Student: The target is a DUF3885 domain-containing protein from Gammaproteobacteria.

Target sequence: MESIKLEKPVYYNNEFALRFELGPPDVDLWIDREQEVINEKYFNIASERAISIFNSAFISSDEIKICYQIFSDGRKKIKKGDYFFKIFNDLMGKQIEFTEHRDIYSEALERKAYCLKRVTISGLFTSELDVKKMIETLINSDFGIRGPNLRGELYIVNCTKGLVFHIYDDRGMDIASKSKDSLEPIYHEQNKLLLGYDKKHMDSLFS

Starting minibinder: MTLEEFLDRLEEKYGDNPEFRELIRAFKPDSPREISRLLRSLEMHDFLKENGEDPREADKIGELVKEEYRGR

Here is the predicted structure of the unmutated complex.
Amino acid sequence: MESIKLEKPVYYNNEFALRFELGPPDVDLWIDREQEVINEKYFNIASERAISIFNSAFISSDEIKICYQIFSDGRKKIKKGDYFFKIFNDLMGKQIEFTEHRDIYSEALERKAYCLKRVTISGLFTSELDVKKMIETLINSDFGIRGPNLRGELYIVNCTKGLVFHIYDDRGMDIASKSKDSLEPIYHEQNKLLLGYDKKHMDSLFS
Amino acid sequence: MTLEEFLDRLEEKYGDNPEFRELIRAFKPDSPREISRLLRSLEMHDFLKENGEDPREADKIGELVKEEYRGR
């Protein structure tokens, strides 16, 4: 079975994909940029939008796989104490696999042993996720003063529906699939959140 | 390619391009976080695509910068 590539930007790497706006451009990110006072309204809207989109793509009974990866210089690795593992309440009985992957873009640099370090958790169901906690963690990724926070990329694979859910930061996210049919309900339900720049292309694909 | 080399290439190739200058003005990339957010932005990716470039290189370099400025 051919799998979806877990490589960003997921939207440009797949024939069938949707791209959504999260953090609204018309709400200021900072109350006071110099003192680093964050506008919580911005982040609350981003999280609410991402949760809503998640709920269009996943139901409780869907089987999922979680892939977390970091870019590594060969020394950096994913550790058992990393916050990623604290997102989950109980991983007893789940398959947890650590892998290393060649990064083709780093190969062009011809320097050091650059790679992607990945951990994959299989055998989960959507009902086992603390979706709010996970999404808030991803939305904080560019802002180290916000907690909780993750440093790497996290892909949520819906094995039942054959799609990949990826929040790339507070500003936006992609959903990709090998199947147009898997994306069509999400396109309709979340139409107002489709990223405006890409809306025309997505309309031509799903209208 | 290093961040400096990539940014130098962009400036050399697009420094006189009004749309590129507007991106720089709007994003004010004066810190590692803002540089990373510029390189990973939809605006930068669209600019690069419009000019016949692959936005994935900019995205990758932006990710490397993000790894550096995020707490370790």
């Amino acid at each position: 079975m051919e799998s979806i590539k877990l490589e960003k930007p997921v939207y440009y790497n797949n024939e069938f994909a949707l791209r959504f706006e999260l953090g609204p451009p018309d709400v200021d990110l900072w109350i006071d940029r110099e003192q680093e006072v964050i506008n919580e309204k911005y982040f609350n809207i981003a999280s609410e939008r991402a949760i809503s989109i998640f709920n269009s793509a996943f139901i409780s009974s869907d089987e999922i796989k979680i892939c977390y990866q970091i870019f590594s210089d060969g020394r950096k690795k994913i550790k058992k104490g990393d916050y990623f593992f604290k997102i989950f309440n109980d991983l007893m009985g789940k398959q947890i696999e650590f892998t290393e992957h060649r990064d083709i873009y780093s190969e062009a640099l011809e320097r050091k042993a650059y790679c992607l370090k990945r951990v994959t958790i299989s055998g989960l169901f959507t009902s086992e996720l603390d979706v709010k906690k996970m999404i808030e963690t991803l939305i904080n990724s560019d802002f180290g003063i916000r907690g909780p926070n993750l440093r790497g990329e996290l892909y949520i694979v819906n094995c039942t529906k054959g799609l990949v859910f990826h929040i790339y930061d507070d500003r936006g996210m992609d959903i990709a699939s090998k199947s147009k049919d898997s994306l069509e309900p999400i396109y309709h339900e979340q139409n107002k959140l489709l990223l405006g720049y890409d809306k025309k292309h997505m309309d031509s694909l799903f209208s | 390619m290093t961040l400096e080399e990539f940014l130098d290439r962009l400036e050399e190739k697009y420094g006189d391009n009004p749309e590129f200058r507007e991106l720089i003005r709007a994003f004010k990339p004066d810190s590692p976080r803002e540089i990373s957010r510029l390189l990973r932005s939809l605006e930068m990716h669209d600019f690069l695509k419009e000019n016949g470039e692959d936005p994935r290189e900019a995205d990758k370099i932006g990710e490397l910068v993000k790894e550096e400025y995020r707490g370790r």

Tutor: All structures and outcomes here are computed predictions, not measurements.

Student: What happens with valine in place of the binder's Arg33, valine in place of Asp46 and phenylalanine in place of Glu50?

Tutor: Predicted affinity falls sharply, and no reliable complex emerges. Arg33 originally rests against target Trp30 and Phe143, and Asp46 hydrogen-bonds to target Tyr12. Either loss could matter, but the mutations cannot be separated.

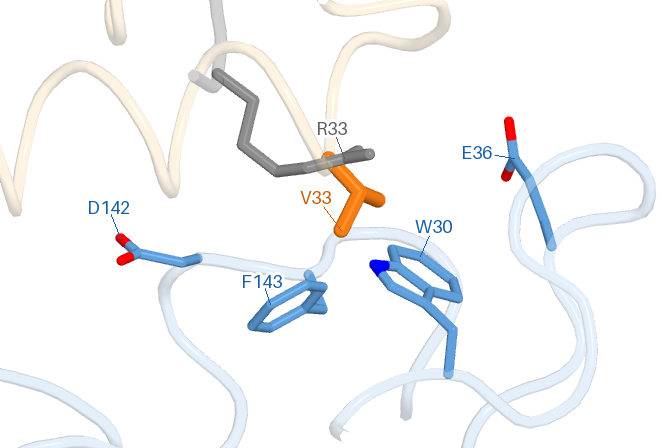
Valine (orange) in place of Arg33 (gray), overlaid on the earlier pose, with target Trp30 and Phe143 (blue). Each close-up shows one of several predicted models, with close polar atoms joined by dashes; the description keeps to bonds found in a majority of the models.

Student: And glycine in place of Arg40, with phenylalanine in place of Leu64?

Tutor: Predicted binding is greatly reduced, leaving the binder's placement uncertain. Glycine cannot replace Arg40's salt bridges to target Asp142 and Asp169, though extra bulk beside target Phe71 may also hurt.

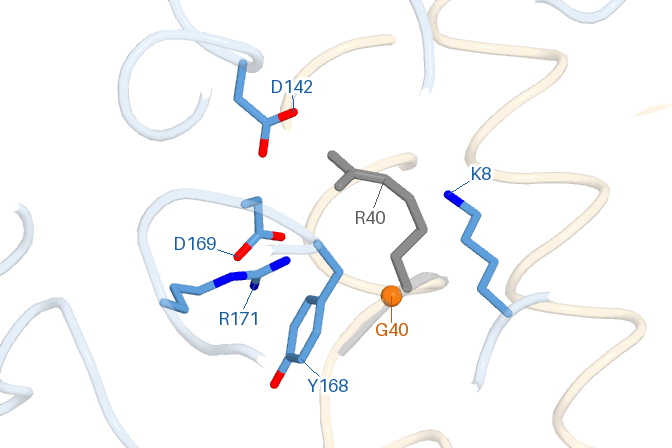
Glycine in place of Arg40, overlaid on the earlier pose near target Asp142 and Asp169.

Student: What about glutamine in place of His45?

Tutor: Predicted affinity rises. Histidine only grazes target Pro9 and Tyr12, whereas glutamine sits against Pro9 and hydrogen-bonds to target Arg19. Its flexible amide probably reaches better from helix 4. This candidate becomes the working design.

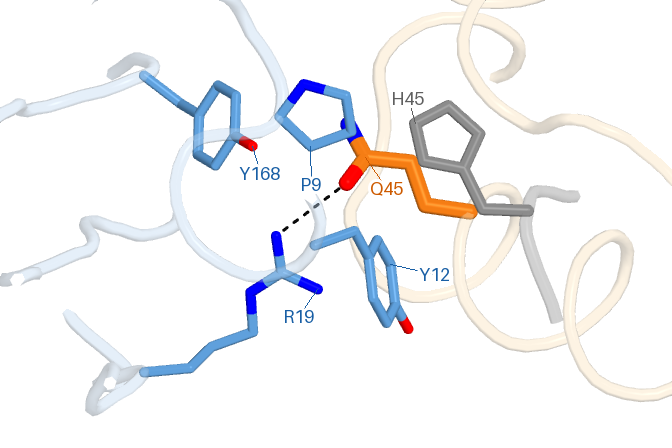
Glutamine in place of His45, near target Pro9 and Arg19.

Student: Tyrosine in place of Glu67?

Tutor: That is computed to be strongly unfavorable. No dependable pose remains, perhaps because helix 5 loses its salt bridge to target Lys76.

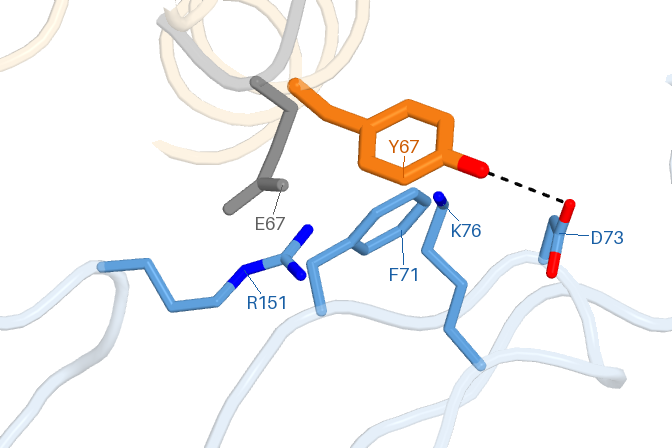
Tyrosine in place of Glu67, near target Phe71 and Lys76.

Student: How about isoleucine in place of Arg37 and phenylalanine in place of Leu38?

Tutor: Predicted affinity decreases steeply, with no convincing complex. Arg37 pairs with target Asp142 and Asp170, while Leu38 makes no lasting contact. Lost charge is the likelier cause, although phenylalanine could disturb helix 3.

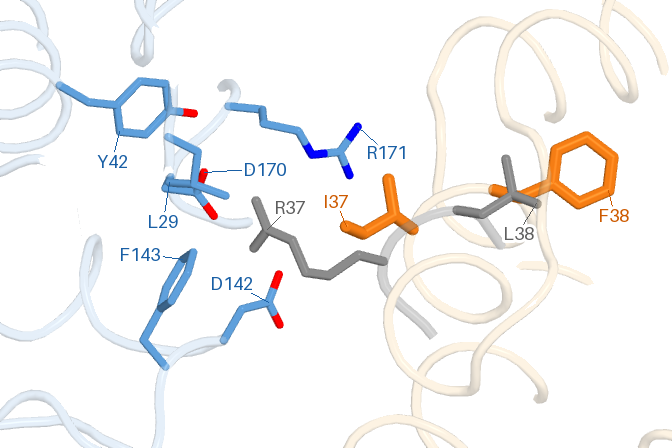
Isoleucine and phenylalanine in place of Arg37 and Leu38, near target Asp142 and Asp170.

Student: Asparagine in place of Leu42, with glutamate in place of Arg72?

Tutor: Predicted binding is essentially unchanged, so neither is kept. Asparagine retains leucine's contacts with target Arg19, Tyr168 and Leu195, adding hydrogen bonds to the first two that may only repay the cost of burying an amide. Neither residue at binder position 72 steadily engages the target.

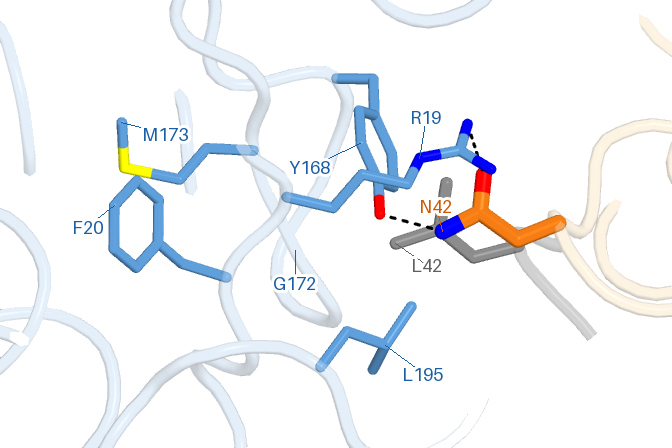
Asparagine in place of Leu42, near target Arg19, Tyr168 and Leu195.

Student: What of asparagine in place of Phe27, histidine in place of Gln45 and phenylalanine in place of Glu68?

Tutor: Predicted affinity falls a long way, and the pose becomes unreliable. Histidine presumably forfeits the bond to target Arg19, but the starting design tolerates it, so the other mutations probably contribute, despite little contact there beforehand.

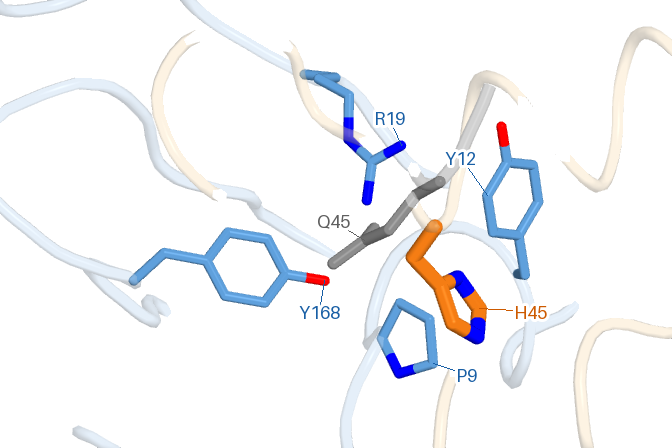
Histidine in place of Gln45, overlaid on the earlier pose near target Pro9 and Arg19.

Student: Serine in place of Asp46, together with tyrosine in place of Glu67?

Tutor: Predicted binding is improved, and both enter the working design. Asp46 bridges to target Arg19 but lies near the target's negative Asp198; serine hydrogen-bonds to Asp198 instead. Tyrosine meets target Phe71 and Tyr114. Since tyrosine alone does badly, serine makes the difference, plausibly by relieving repulsion.

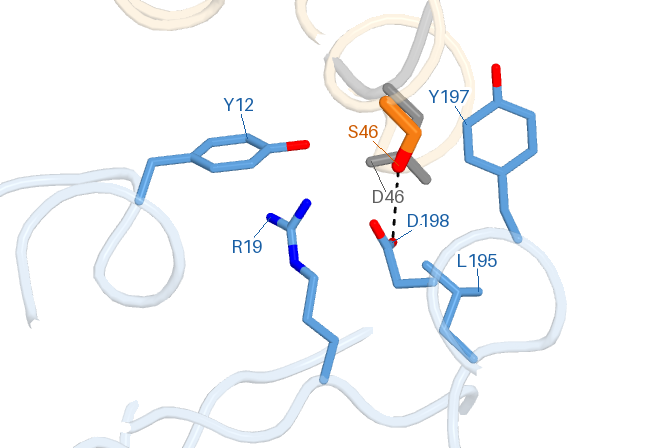
Serine in place of Asp46, near target Tyr197 and Asp198.

Student: And glutamate in place of Lys60, with asparagine in place of Gly71?

Tutor: Predicted affinity increases, and both carry forward. Position 60 trades a salt bridge with target Asp103 for a hydrogen bond to the backbone of target Ser106. In the binder's tail, Asn71 bonds to target Arg151. Either could supply the gain.

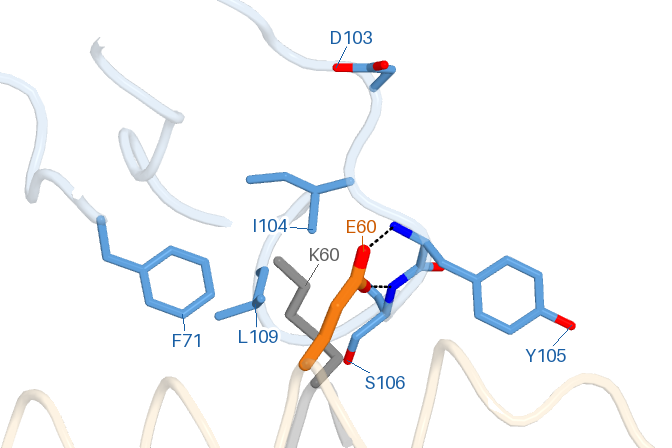
Glutamate in place of Lys60, near target Asp103, Tyr105 and Ser106.

Student: Histidine in place of Arg37 and leucine in place of Arg40?

Tutor: The pair is computed to be highly unfavorable, without a trustworthy pose. Target Asp142, Asp169 and Asp170 lose their arginine partners, which shorter, largely neutral side chains apparently cannot replace.

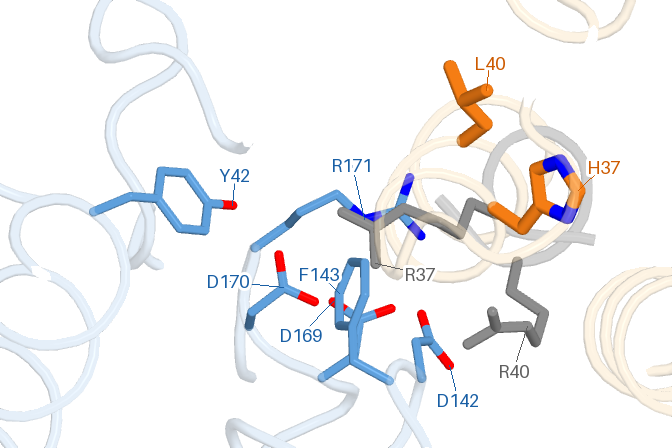
Histidine and leucine in place of Arg37 and Arg40, overlaid on the earlier pose near target Asp142, Asp169 and Asp170.

Student: What about aspartate in place of Glu34, leucine in place of Gln45 and glycine in place of Asp59?

Tutor: Predicted binding is severely reduced, and the candidate cannot be placed reliably. The old residues make polar links to target Arg33, Arg19 and Lys8, respectively. Leucine's side chain cannot hydrogen-bond and glycine may loosen helix 5, but no cause is isolated.

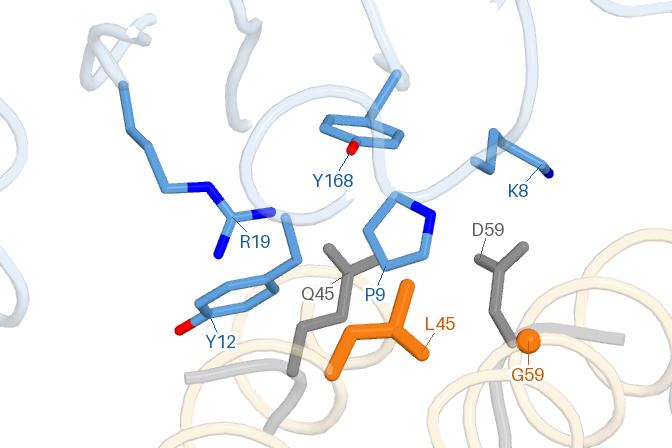
Leucine and glycine in place of Gln45 and Asp59, overlaid on the earlier pose near target Lys8 and Arg19.

Student: Histidine in place of Leu64?

Tutor: Predicted affinity falls. Leucine nestles against target Leu109 and Tyr114; histidine contacts Phe71, Tyr105 and Tyr114. This greasy patch seems to prefer the nonpolar side chain, so leucine stays.

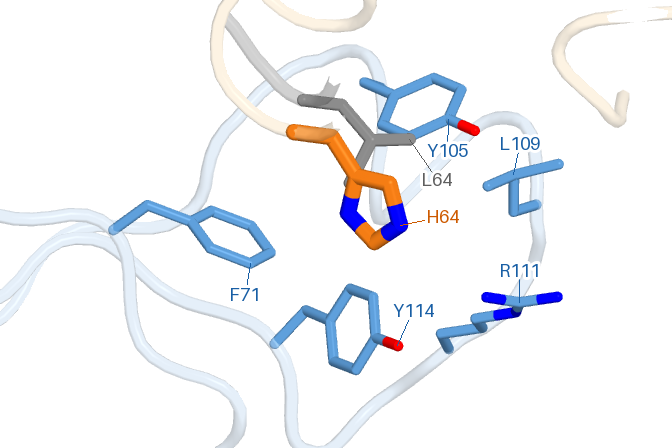
Histidine in place of Leu64, near target Phe71, Leu109 and Tyr114.

Student: How about arginine in place of Glu11, aspartate in place of Glu34 and valine in place of Asp59?

Tutor: Predicted affinity rises, and all three join the working design. The contacts do not explain why: salt bridges to target Arg33 and Lys8 disappear, valine still touches Lys8, and position 11 has no stable target partner.

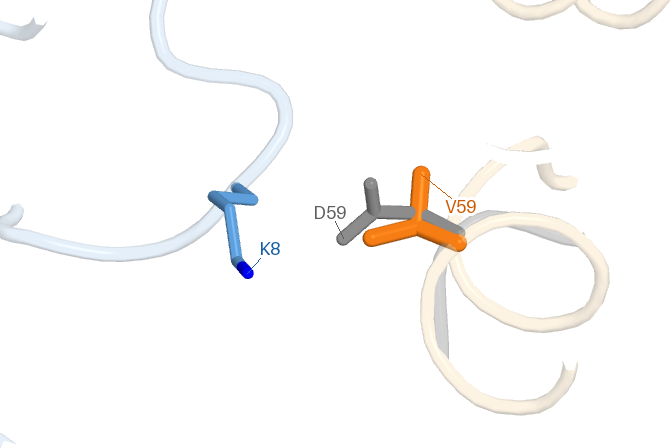
Valine in place of Asp59, beside target Lys8.

Student: Glutamine in place of Lys49, with tyrosine in place of Arg56?

Tutor: Predicted binding is reduced, so both are dropped. Glutamine keeps the contact with target Tyr12, and tyrosine engages target Lys8, Pro9 and Tyr105 more fully. However, binder Tyr69 and Arg70 lose contacts with target Asp142 and Gly144, which may outweigh that.

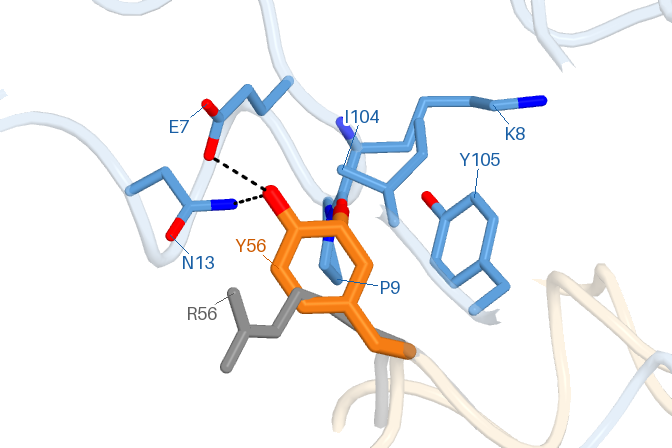
Tyrosine in place of Arg56, near target Lys8, Pro9 and Tyr105.

Student: And arginine in place of Ala26, with glutamine in place of Arg70?

Tutor: Predicted binding is about unchanged, and neither is adopted. Position 26 stays out of steady contact. Glutamine gives up hydrogen bonds to target Ser141 and Asn149 but removes a positive charge near target Arg151, possibly an even trade.

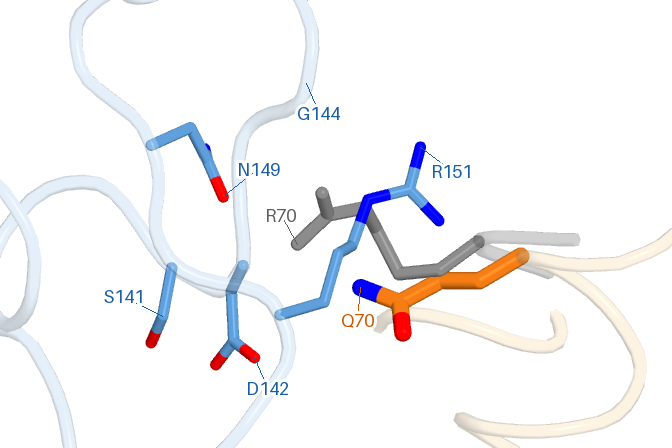
Glutamine in place of Arg70, near target Ser141, Asn149 and Arg151.

Student: Which candidate is best overall?

Tutor: The working design carrying Arg11, Asp34, Gln45, Ser46, Val59, Glu60, Tyr67 and Asn71, with predicted binding far improved over the start.

Its sequence: MTLEEFLDRLREKYGDNPEFRELIRAFKPDSPRDISRLLRSLEMQSFLKENGEDPREAVEIGELVKYEYRNR

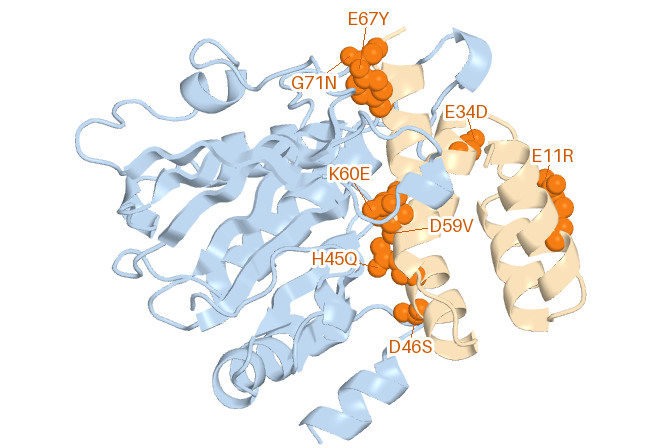
The final complex, target pale blue and binder pale orange, with mutated side chains as orange spheres.

Student: What does this target want from a binder?

Tutor: The predictions favor arginines at binder positions 37 and 40, facing target Asp142, Asp169 and Asp170, with binder Arg33 lying against the aromatics nearby. On helix 4, they accept leucine or asparagine at 42 and prefer neutral hydrogen bonders at 45 and 46, toward target Arg19 and Asp198. On helix 5, they favor nonpolar Leu64 against the target's Phe71 patch, and support Tyr67 only alongside Ser46. Glu60 and Asn71 help as a pair.

They argue against stripping those arginines, putting histidine at 64 and, probably, leaving an acid beside target Asp198. Extra contacts at one position do not guarantee higher predicted affinity.